Antibody variants against a bacterial phenolic acid decarboxylase

The surface that the binder covered on this bacterial phenolic acid decarboxylase was a set of strands rich in aromatic and aliphatic side chains, together with the loops bordering them. The binder was an antibody Fv, with a heavy and a light variable domain. All structures and effects on binding described here came from computational prediction, and none was measured in a laboratory.

Target sequence: MKMDCRTLADFLGMHFIYTYDNGWEYELYVKNSHTIDYRIHGGMVAGRWVKNQEVDLVQLIEGVFKITWTEPTGTDVALDFMPCEKRVHGMIFFPKLGT

Starting design: VH: EVQLVQSGAEVKKPGESLKISCKGSGYTFTDYWMGWVRQMPGKGLEWMGIIFPDDSDTRYSPSFQGQVTISADKSISTAYLQWSSLKASDTAMYYCARLLHDFGLSLFFAYWGQGTLVTVSS VL: QSVLTQPPSVSGAPGQRVTISCTGSSSNSGISNNYHWYQQLPGTAPKLLIYGVSRRASGVPDRFSGSKSGTSASLAITGLQSEDEADYYCQSDDYSRNRLVFGGGTKLTVL

In silico complex, binder last:
Amino acid sequence: MKMDCRTLADFLGMHFIYTYDNGWEYELYVKNSHTIDYRIHGGMVAGRWVKNQEVDLVQLIEGVFKITWTEPTGTDVALDFMPCEKRVHGMIFFPKLGT
Amino acid sequence: EVQLVQSGAEVKKPGESLKISCKGSGYTFTDYWMGWVRQMPGKGLEWMGIIFPDDSDTRYSPSFQGQVTISADKSISTAYLQWSSLKASDTAMYYCARLLHDFGLSLFFAYWGQGTLVTVSS
Amino acid sequence: QSVLTQPPSVSGAPGQRVTISCTGSSSNSGISNNYHWYQQLPGTAPKLLIYGVSRRASGVPDRFSGSKSGTSASLAITGLQSEDEADYYCQSDDYSRNRLVFGGGTKLTVL
Repeated sequence: MKMDCRTLADFLGMHFIYTYDNGWEYELYVKNSHTIDYRIHGGMVAGRWVKNQEVDLVQLIEGVFKITWTEPTGTDVALDFMPCEKRVHGMIFFPKLGT
Repeated sequence: EVQLVQSGAEVKKPGESLKISCKGSGYTFTDYWMGWVRQMPGKGLEWMGIIFPDDSDTRYSPSFQGQVTISADKSISTAYLQWSSLKASDTAMYYCARLLHDFGLSLFFAYWGQGTLVTVSS
Repeated sequence: QSVLTQPPSVSGAPGQRVTISCTGSSSNSGISNNYHWYQQLPGTAPKLLIYGVSRRASGVPDRFSGSKSGTSASLAITGLQSEDEADYYCQSDDYSRNRLVFGGGTKLTVL
């Protein structure tokens, strides 16, 4: 029986387009188990890929995946993906002081 | 340590060409947007444009489109600002700056070069 | 004319608190709600102070703070010191015009 969104092997290579709180569309490509590429479709740098963003990727349970990374500013991003459900939930954690 | 080192002051006459430089070090030059900012004598800061050095994707302020050329040579980690024919009104301080953003939301000028004074007079 | 309006000057005595405002156009739907602040000491390059409205850059003392209300951002400086005498610029994005915009700048004088 084939379920195309259940395992880590299913998740690698997926493309997601989702809308963030500011109304912009983001695109995220799960390149491998530790790297993503992403781009935004709005703002000053619309259409430009941020490539080879190093991430932590973990399967939480069947069909639920967490990706986390730190932006160069020290801002932490955490996204939960449920591909079978076509759902994404995310949080952004801003540092109080620069590091 | 991120450092942006700009070329030295220039004294030019109207009609002459000029290319000033900004060398980045202490980071991966091709991974970040580099911007140019003009400050006319006694005036505020004006954004001129940005370049992504990896592939030279360049985006100009409408006020400077066609007035200057922004370029980069990634093999020597250097960005350039260039005029084909200087005017007296080009007399200003010119800064390069490396931009950052939080998840693409808003761009800001995180690290600045020391500036290059360009004086254009007859 | 700047899309971001700052007062041309402000002043305060040592130890006092001053604020510098940065106001976007009231009907401007293209301006980012993210504001950044720069300090330019006399004869020097600008330096990032505050980014993302309220986040201090590395090495910036916590007597510098940023905030926002509606389309207006504020830089507050407490415990004012003589070395704070400088020009201060706000900056944001203008998405409708695909450009980055600076405020006109504010000269802070320490009395």

Numbering runs sequentially along each chain and follows no antibody scheme. Binder residues are marked heavy or light, and all others belong to the target. At the start, heavy CDR2 and light CDR3 lay against the target loop carrying Met44 and Arg48, heavy CDR3 reached the strands around Tyr26 and Trp69, and light CDR2 met the stretch from Phe94 to Gly98. Each mutant was made from the running best and compared with it.

The heavy L107E mutant was predicted to gain affinity for the target, and it became the running best. The leucine in heavy CDR3 had rested against Met44 and Val45, whereas the glutamate touched only Val45. Nearby, heavy Arg59 also came against Val45, while light Tyr95 left Gly43. These small, mixed changes did not explain the gain.

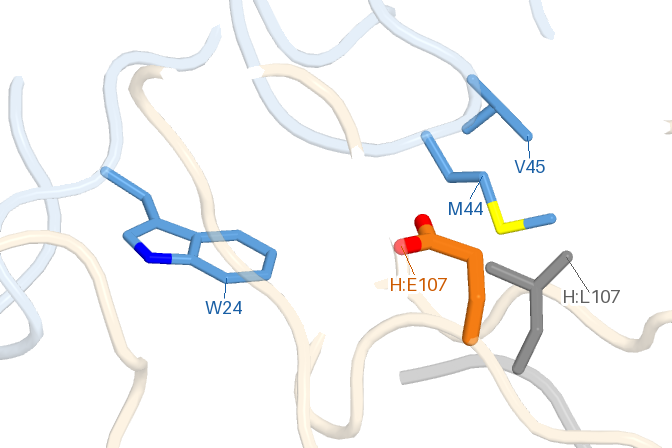
Heavy L107E beside target Trp24, Met44 and Val45, with the old side chain in gray, the new one in orange and target residues in blue. These views use one predicted model apiece and draw its polar contacts as dashes; the text goes by what most predictions agree on, which may be fewer bonds.

On the prediction, light R55M made binding about the same, and it was not kept. In light CDR2, the arginine had lain against Phe94 and Leu97, and the methionine lay against Phe94 and Pro95. Both side chains offer a long, flexible nonpolar stretch, so the charge probably mattered little here.

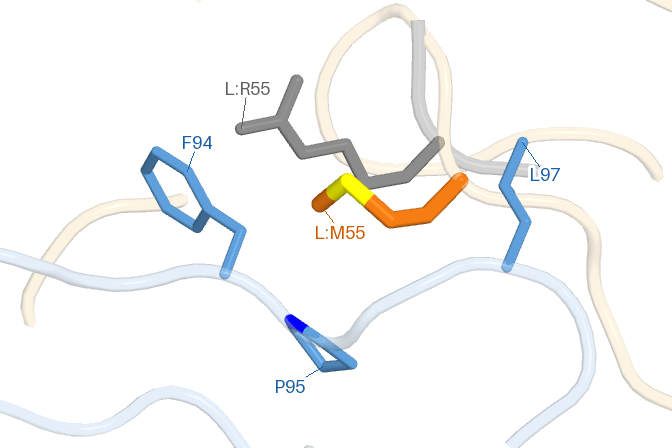
Light R55M with target Phe94, Pro95 and Leu97.

When the binder took on heavy I50K, the computed result was a large loss of binding. The isoleucine in heavy CDR2 had made nonpolar contact with Met44. The mutant could not be placed reliably on the target, so its contacts were unknown. A plausible cause was the cost of burying a charged lysine against methionine.

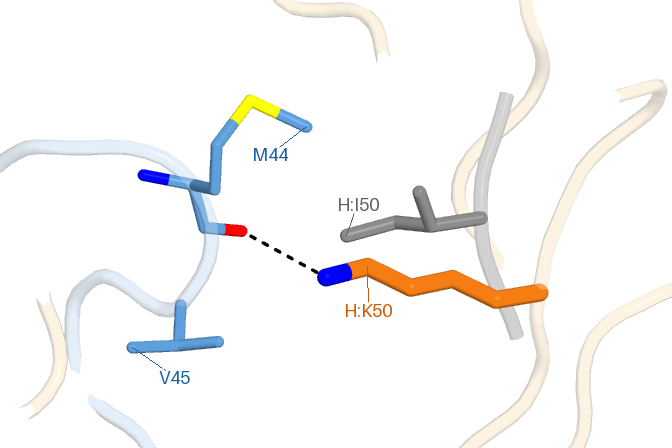
Heavy I50K with target Met44 and Val45.

As I read the prediction, heavy D102Y with heavy F103W was a loss for binding. In CDR3, heavy Asp102 had hydrogen-bonded to Thr73 and Thr75, but the tyrosine merely leaned on Thr73. Heavy Phe103 had sat among Tyr26, Tyr38, Trp69, Glu71, Val77 and Ile92, with a backbone hydrogen bond to Tyr26, and the tryptophan kept only Tyr38. The binder also shifted on the target, suggesting that the larger pair did not fit, though the blame could not be divided between the edits.

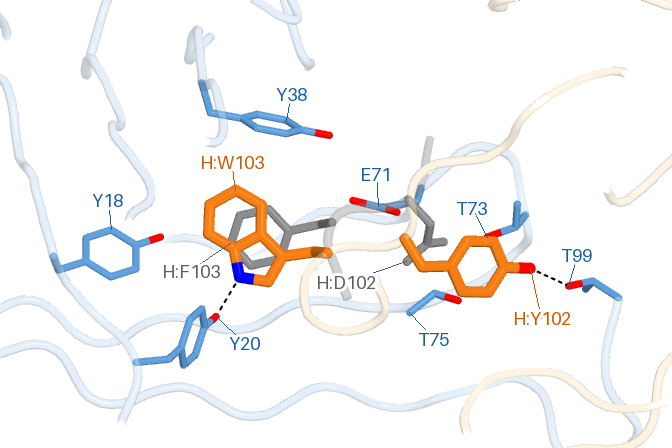
Heavy D102Y and F103W among target residues including Tyr38, Glu71, Thr73 and Thr75.

The modelled effect of heavy L100F, judged against the running best, was an improvement, and the edit was carried forward. This heavy CDR3 leucine had only grazed Thr73. The phenylalanine lay against Thr73, Phe94, Pro95 and Leu97, so its broad ring probably filled a space between target loops that leucine could not span. Elsewhere, heavy Leu105 moved from Phe94 to Trp24, and heavy Glu107 gained a hydrogen bond to the Met44 backbone.

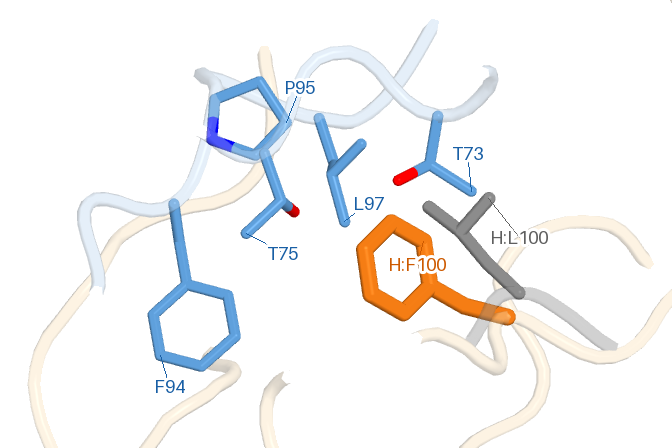
Heavy L100F, with the old binder laid onto the new pose, beside target Thr73, Phe94, Pro95 and Leu97.

Light L100F seemed to leave predicted affinity about where it was, so the leucine stayed. Either side chain at this light CDR3 position touched Met44. With the ring present, heavy Trp47 lost Met44, and heavy Ile50 and heavy Leu99 exchanged it for Val45. The extra bulk appeared to redistribute nonpolar contact without improving it.

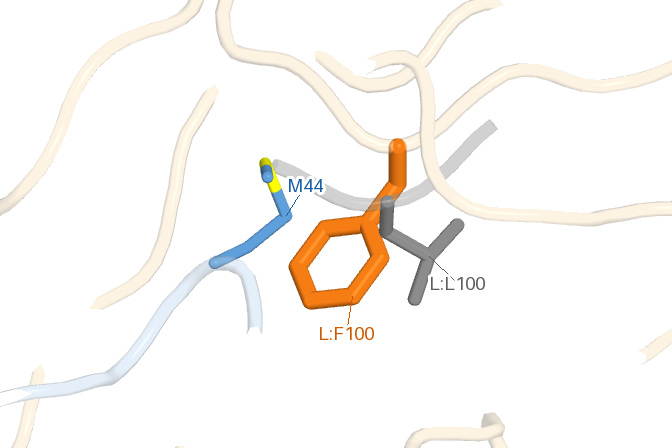
Light L100F next to target Met44.

The heavy E107L mutant, which restored the starting residue, was predicted to lose affinity. The glutamate had by now been touching Gly43 and Met44 and hydrogen-bonding to the Met44 backbone, and leucine retained only simple contact with Met44. A carboxylate can accept a hydrogen bond from a backbone amide, which may be why it suited this loop. The glutamate stayed.

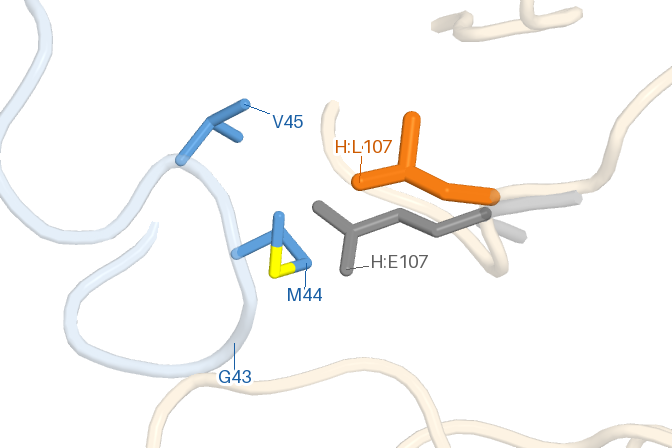
Heavy E107L with target Gly43, Met44 and Val45.

According to the prediction, heavy D55Y with heavy F103M made binding much weaker. In CDR2, heavy Asp55 had formed a salt bridge with Arg48, which the tyrosine hardly reached. Heavy Met103 still met Tyr26, Tyr38, Trp69 and Val77, but lost Glu71, Leu79 and Ile92, along with the backbone hydrogen bonds to the tyrosines. The missing charge pair, the less well filled pocket or both could have caused the drop.

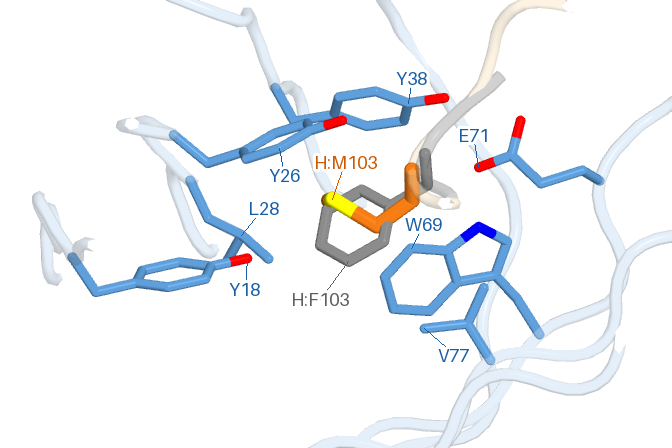
Heavy F103M among target residues including Tyr26, Tyr38, Trp69, Glu71 and Val77.

With heavy S106G in the binder, the expected result was a loss of binding. The serine in heavy CDR3 had rested on Phe94, while the glycine only brushed Trp24, and neighbouring heavy Leu105 swung from Trp24 to Phe94. Removing the side chain may have cost useful contact and also loosened the loop, since glycine allows the backbone more freedom.

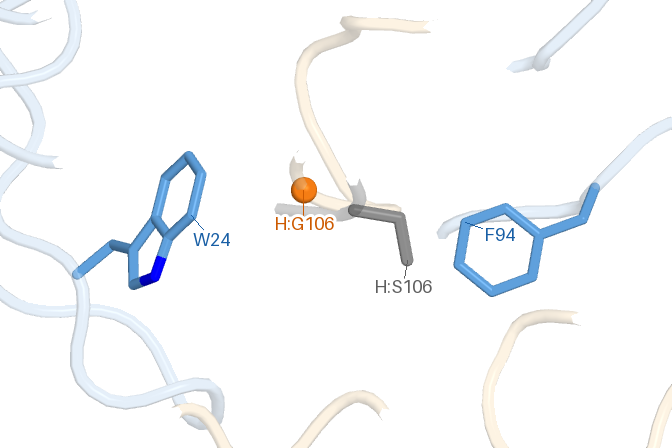
Heavy S106G with target Trp24 and Phe94.

By my reading, heavy D57Y was a predicted loss for binding. This heavy CDR2 aspartate had been salt-bridged to Arg48. The tyrosine lay against that arginine and hydrogen-bonded to the Ala46 backbone, while farther off light Tyr95 lost its bond to the Glu25 backbone. The new contacts apparently did not repay the loss of a negative charge beside Arg48.

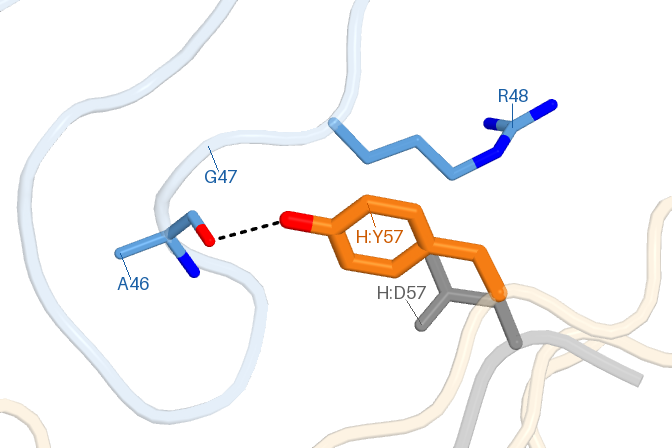
Heavy D57Y with target Ala46, Gly47 and Arg48.

Against the running best, the computed effect of heavy D57E with heavy S106L was an improvement, and both edits were kept. Heavy Glu57 preserved the salt bridge to Arg48 and also laid its longer side chain against the arginine. Heavy Leu106 met Phe94 as the serine had, but offered the ring a more hydrophobic partner. Either edit could have supplied the gain, which came despite lost light-chain contacts with Trp24, Glu25 and His41.

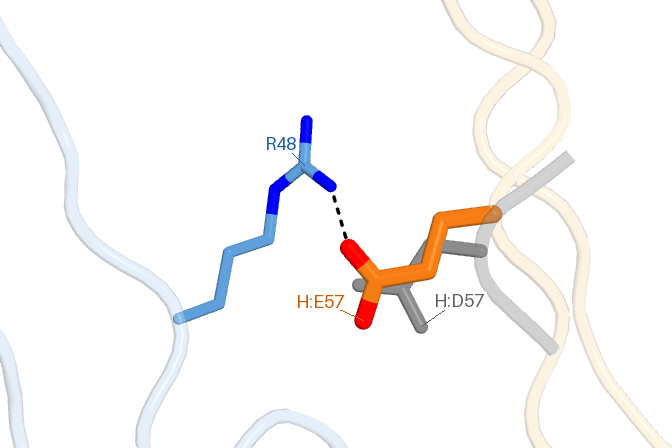
Heavy D57E next to target Arg48.

Light S96Y appeared to leave modelled affinity higher, and it joined the running best. The serine in light CDR3 had made no lasting contact with the target, whereas the tyrosine hydrogen-bonded to the Gly23 backbone. Adjacent light Tyr95 also gained hydrogen bonds to the backbones of Glu25 and Gly42. The benefit may therefore have come from better seating of the loop as a whole.

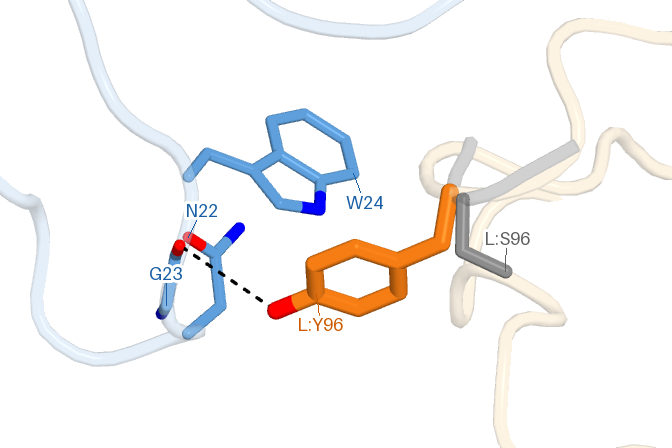
Light S96Y with target Asn22, Gly23 and Trp24.

The heavy D102Y mutant, this time a single edit, was predicted to lose a great deal of affinity. The aspartate had hydrogen-bonded to Thr73 and Thr75. The tyrosine still touched them and reached Phe94 and Pro95, bonding to the proline's backbone, but the threonine hydrogen bonds were gone. Heavy Phe100 also lost Phe94 and Pro95, suggesting that the new ring competed for surface already in use.

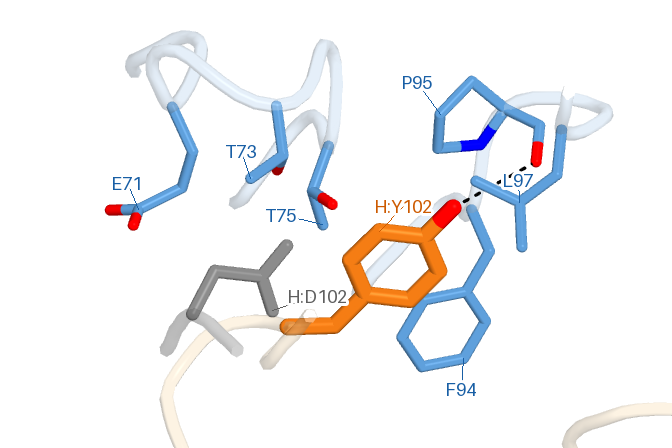
Heavy D102Y among target residues including Thr73, Thr75, Phe94 and Pro95.

On the prediction, light L100K made binding far weaker. The leucine had sat against Met44, but the lysine found no stable partner, and light Tyr95 lost its hydrogen bonds to the backbones of Glu25, Gly42 and Gly43. Since phenylalanine had been tolerated here, the position seemed to need a nonpolar side chain more than a particular shape.

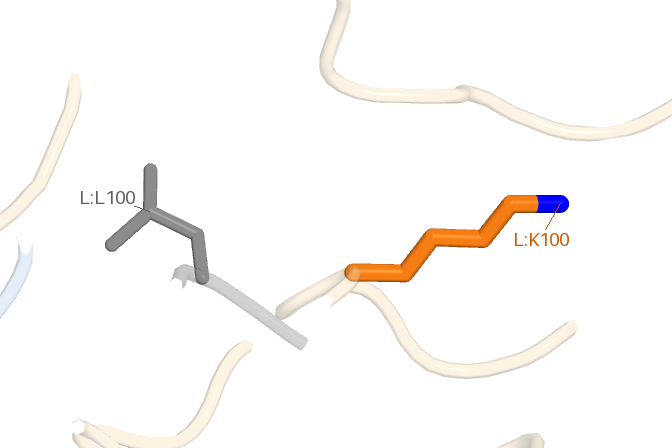
Light L100K, with the old binder laid onto the new pose and no target residue near enough to be drawn.

When the binder took on light Y96H, the computed result was essentially no change in binding, and the tyrosine was retained. The histidine lost the hydrogen bond to Gly23 and held no consistent contact of its own, yet light Tyr95 kept its bonds. This suggested that the Gly23 bond was dispensable, and that either ring might support the loop better than serine.

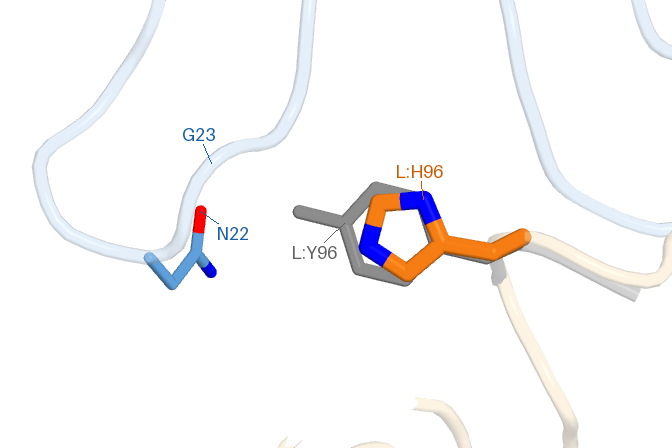
Light Y96H with target Asn22 and Gly23.

As I saw it, heavy D102A was a large loss for predicted binding. Alanine touched Thr75 and Phe94 but could not replace the aspartate's hydrogen bonds to Thr73 and Thr75. Heavy Phe100 also lost Thr73 and Phe94, and heavy Phe103 lost Glu71. With a small and a large replacement both faring badly, the aspartate's hydrogen bonds probably outweighed any repulsion from nearby Glu71.

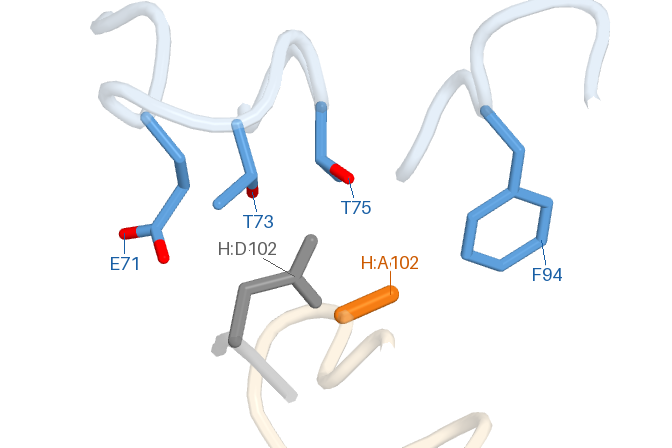
Heavy D102A with target Glu71, Thr73, Thr75 and Phe94.

The predicted effect of light A57L, judged against the running best, was neutral, and it was not carried forward. The alanine in light CDR2 had skimmed Leu97 and Gly98, and the leucine made fuller contact with Leu97. Added nonpolar contact at this spot apparently counted for little.

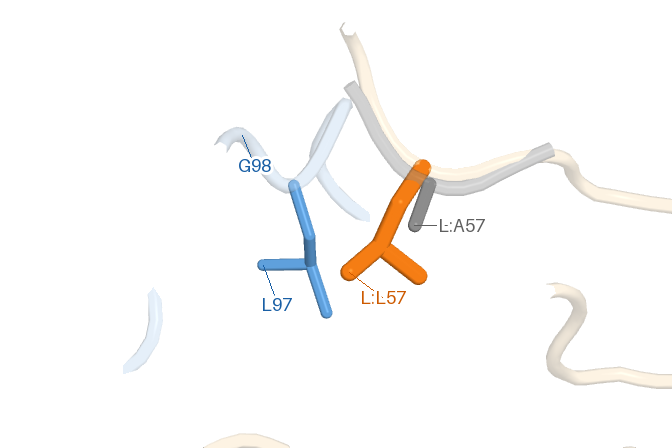
Light A57L with target Leu97 and Gly98.

Heavy F103L seemed to leave computed affinity much lower. Leucine kept the backbone hydrogen bond to Tyr26 and still met Tyr38, Trp69, Val77 and Ile92, but it no longer pressed against Tyr26, Glu71 or Leu79. Hydrophobic character alone thus appeared insufficient, and the pocket probably needed the reach and flat face of the phenyl ring.

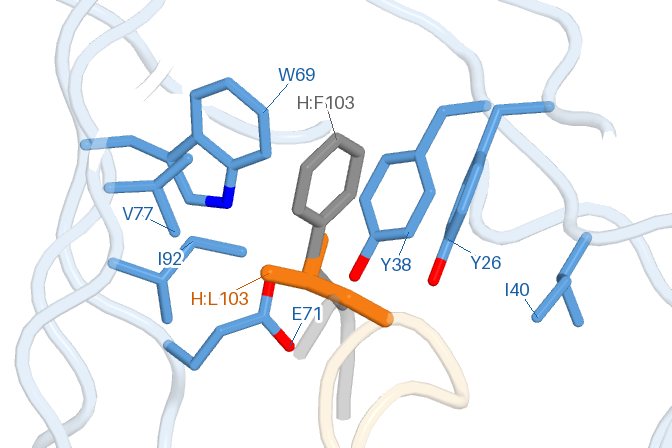
Heavy F103L among target residues including Tyr26, Tyr38, Trp69, Glu71, Val77 and Ile92.

The best design overall carried heavy D57E, L100F, S106L and L107E together with light S96Y. It was predicted to bind far better than the start, and its interface was modelled with confidence.

Final design: VH: EVQLVQSGAEVKKPGESLKISCKGSGYTFTDYWMGWVRQMPGKGLEWMGIIFPDDSETRYSPSFQGQVTISADKSISTAYLQWSSLKASDTAMYYCARLFHDFGLLEFFAYWGQGTLVTVSS VL: QSVLTQPPSVSGAPGQRVTISCTGSSSNSGISNNYHWYQQLPGTAPKLLIYGVSRRASGVPDRFSGSKSGTSASLAITGLQSEDEADYYCQSDDYYRNRLVFGGGTKLTVL

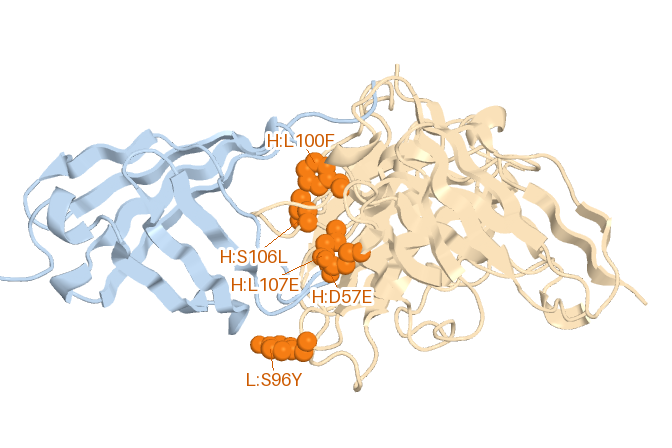
The whole final complex, with the target in pale blue, the binder in pale orange and the side chains that differ from the start as orange spheres.

The predictions favored a binder anchored by heavy CDR3, with heavy Phe103 in the pocket lined by Tyr26, Tyr38, Trp69, Val77, Leu79 and Ile92, and heavy Asp102 hydrogen-bonded to Thr73 and Thr75. Around that core they preferred phenylalanine at heavy 100, spanning from Thr73 to Leu97, and glutamate at heavy 107, beside the Met44 backbone. The Met44 side chain was best served by nonpolar partners, namely isoleucine at heavy 50 and leucine or phenylalanine at light 100. Tyrosine or histidine suited light 96. Acidic residues at heavy 55 and 57 facing Arg48, and leucine at heavy 106 facing Phe94, completed the favored arrangement, although the evidence for heavy Asp55, heavy Glu57 and heavy Leu106 came from paired edits.

The changes to avoid, on these predictions, were lysine beside Met44, tyrosine or alanine at heavy 102, leucine at heavy 103, tyrosine at heavy 57 and glycine at heavy 106. Methionine and tryptophan at heavy 103 also looked unpromising, though each was tried only alongside another edit. Extra bulk was favored where it reached unused surface, and disfavored where it displaced a salt bridge to Arg48 or the hydrogen bonds to the target's threonines.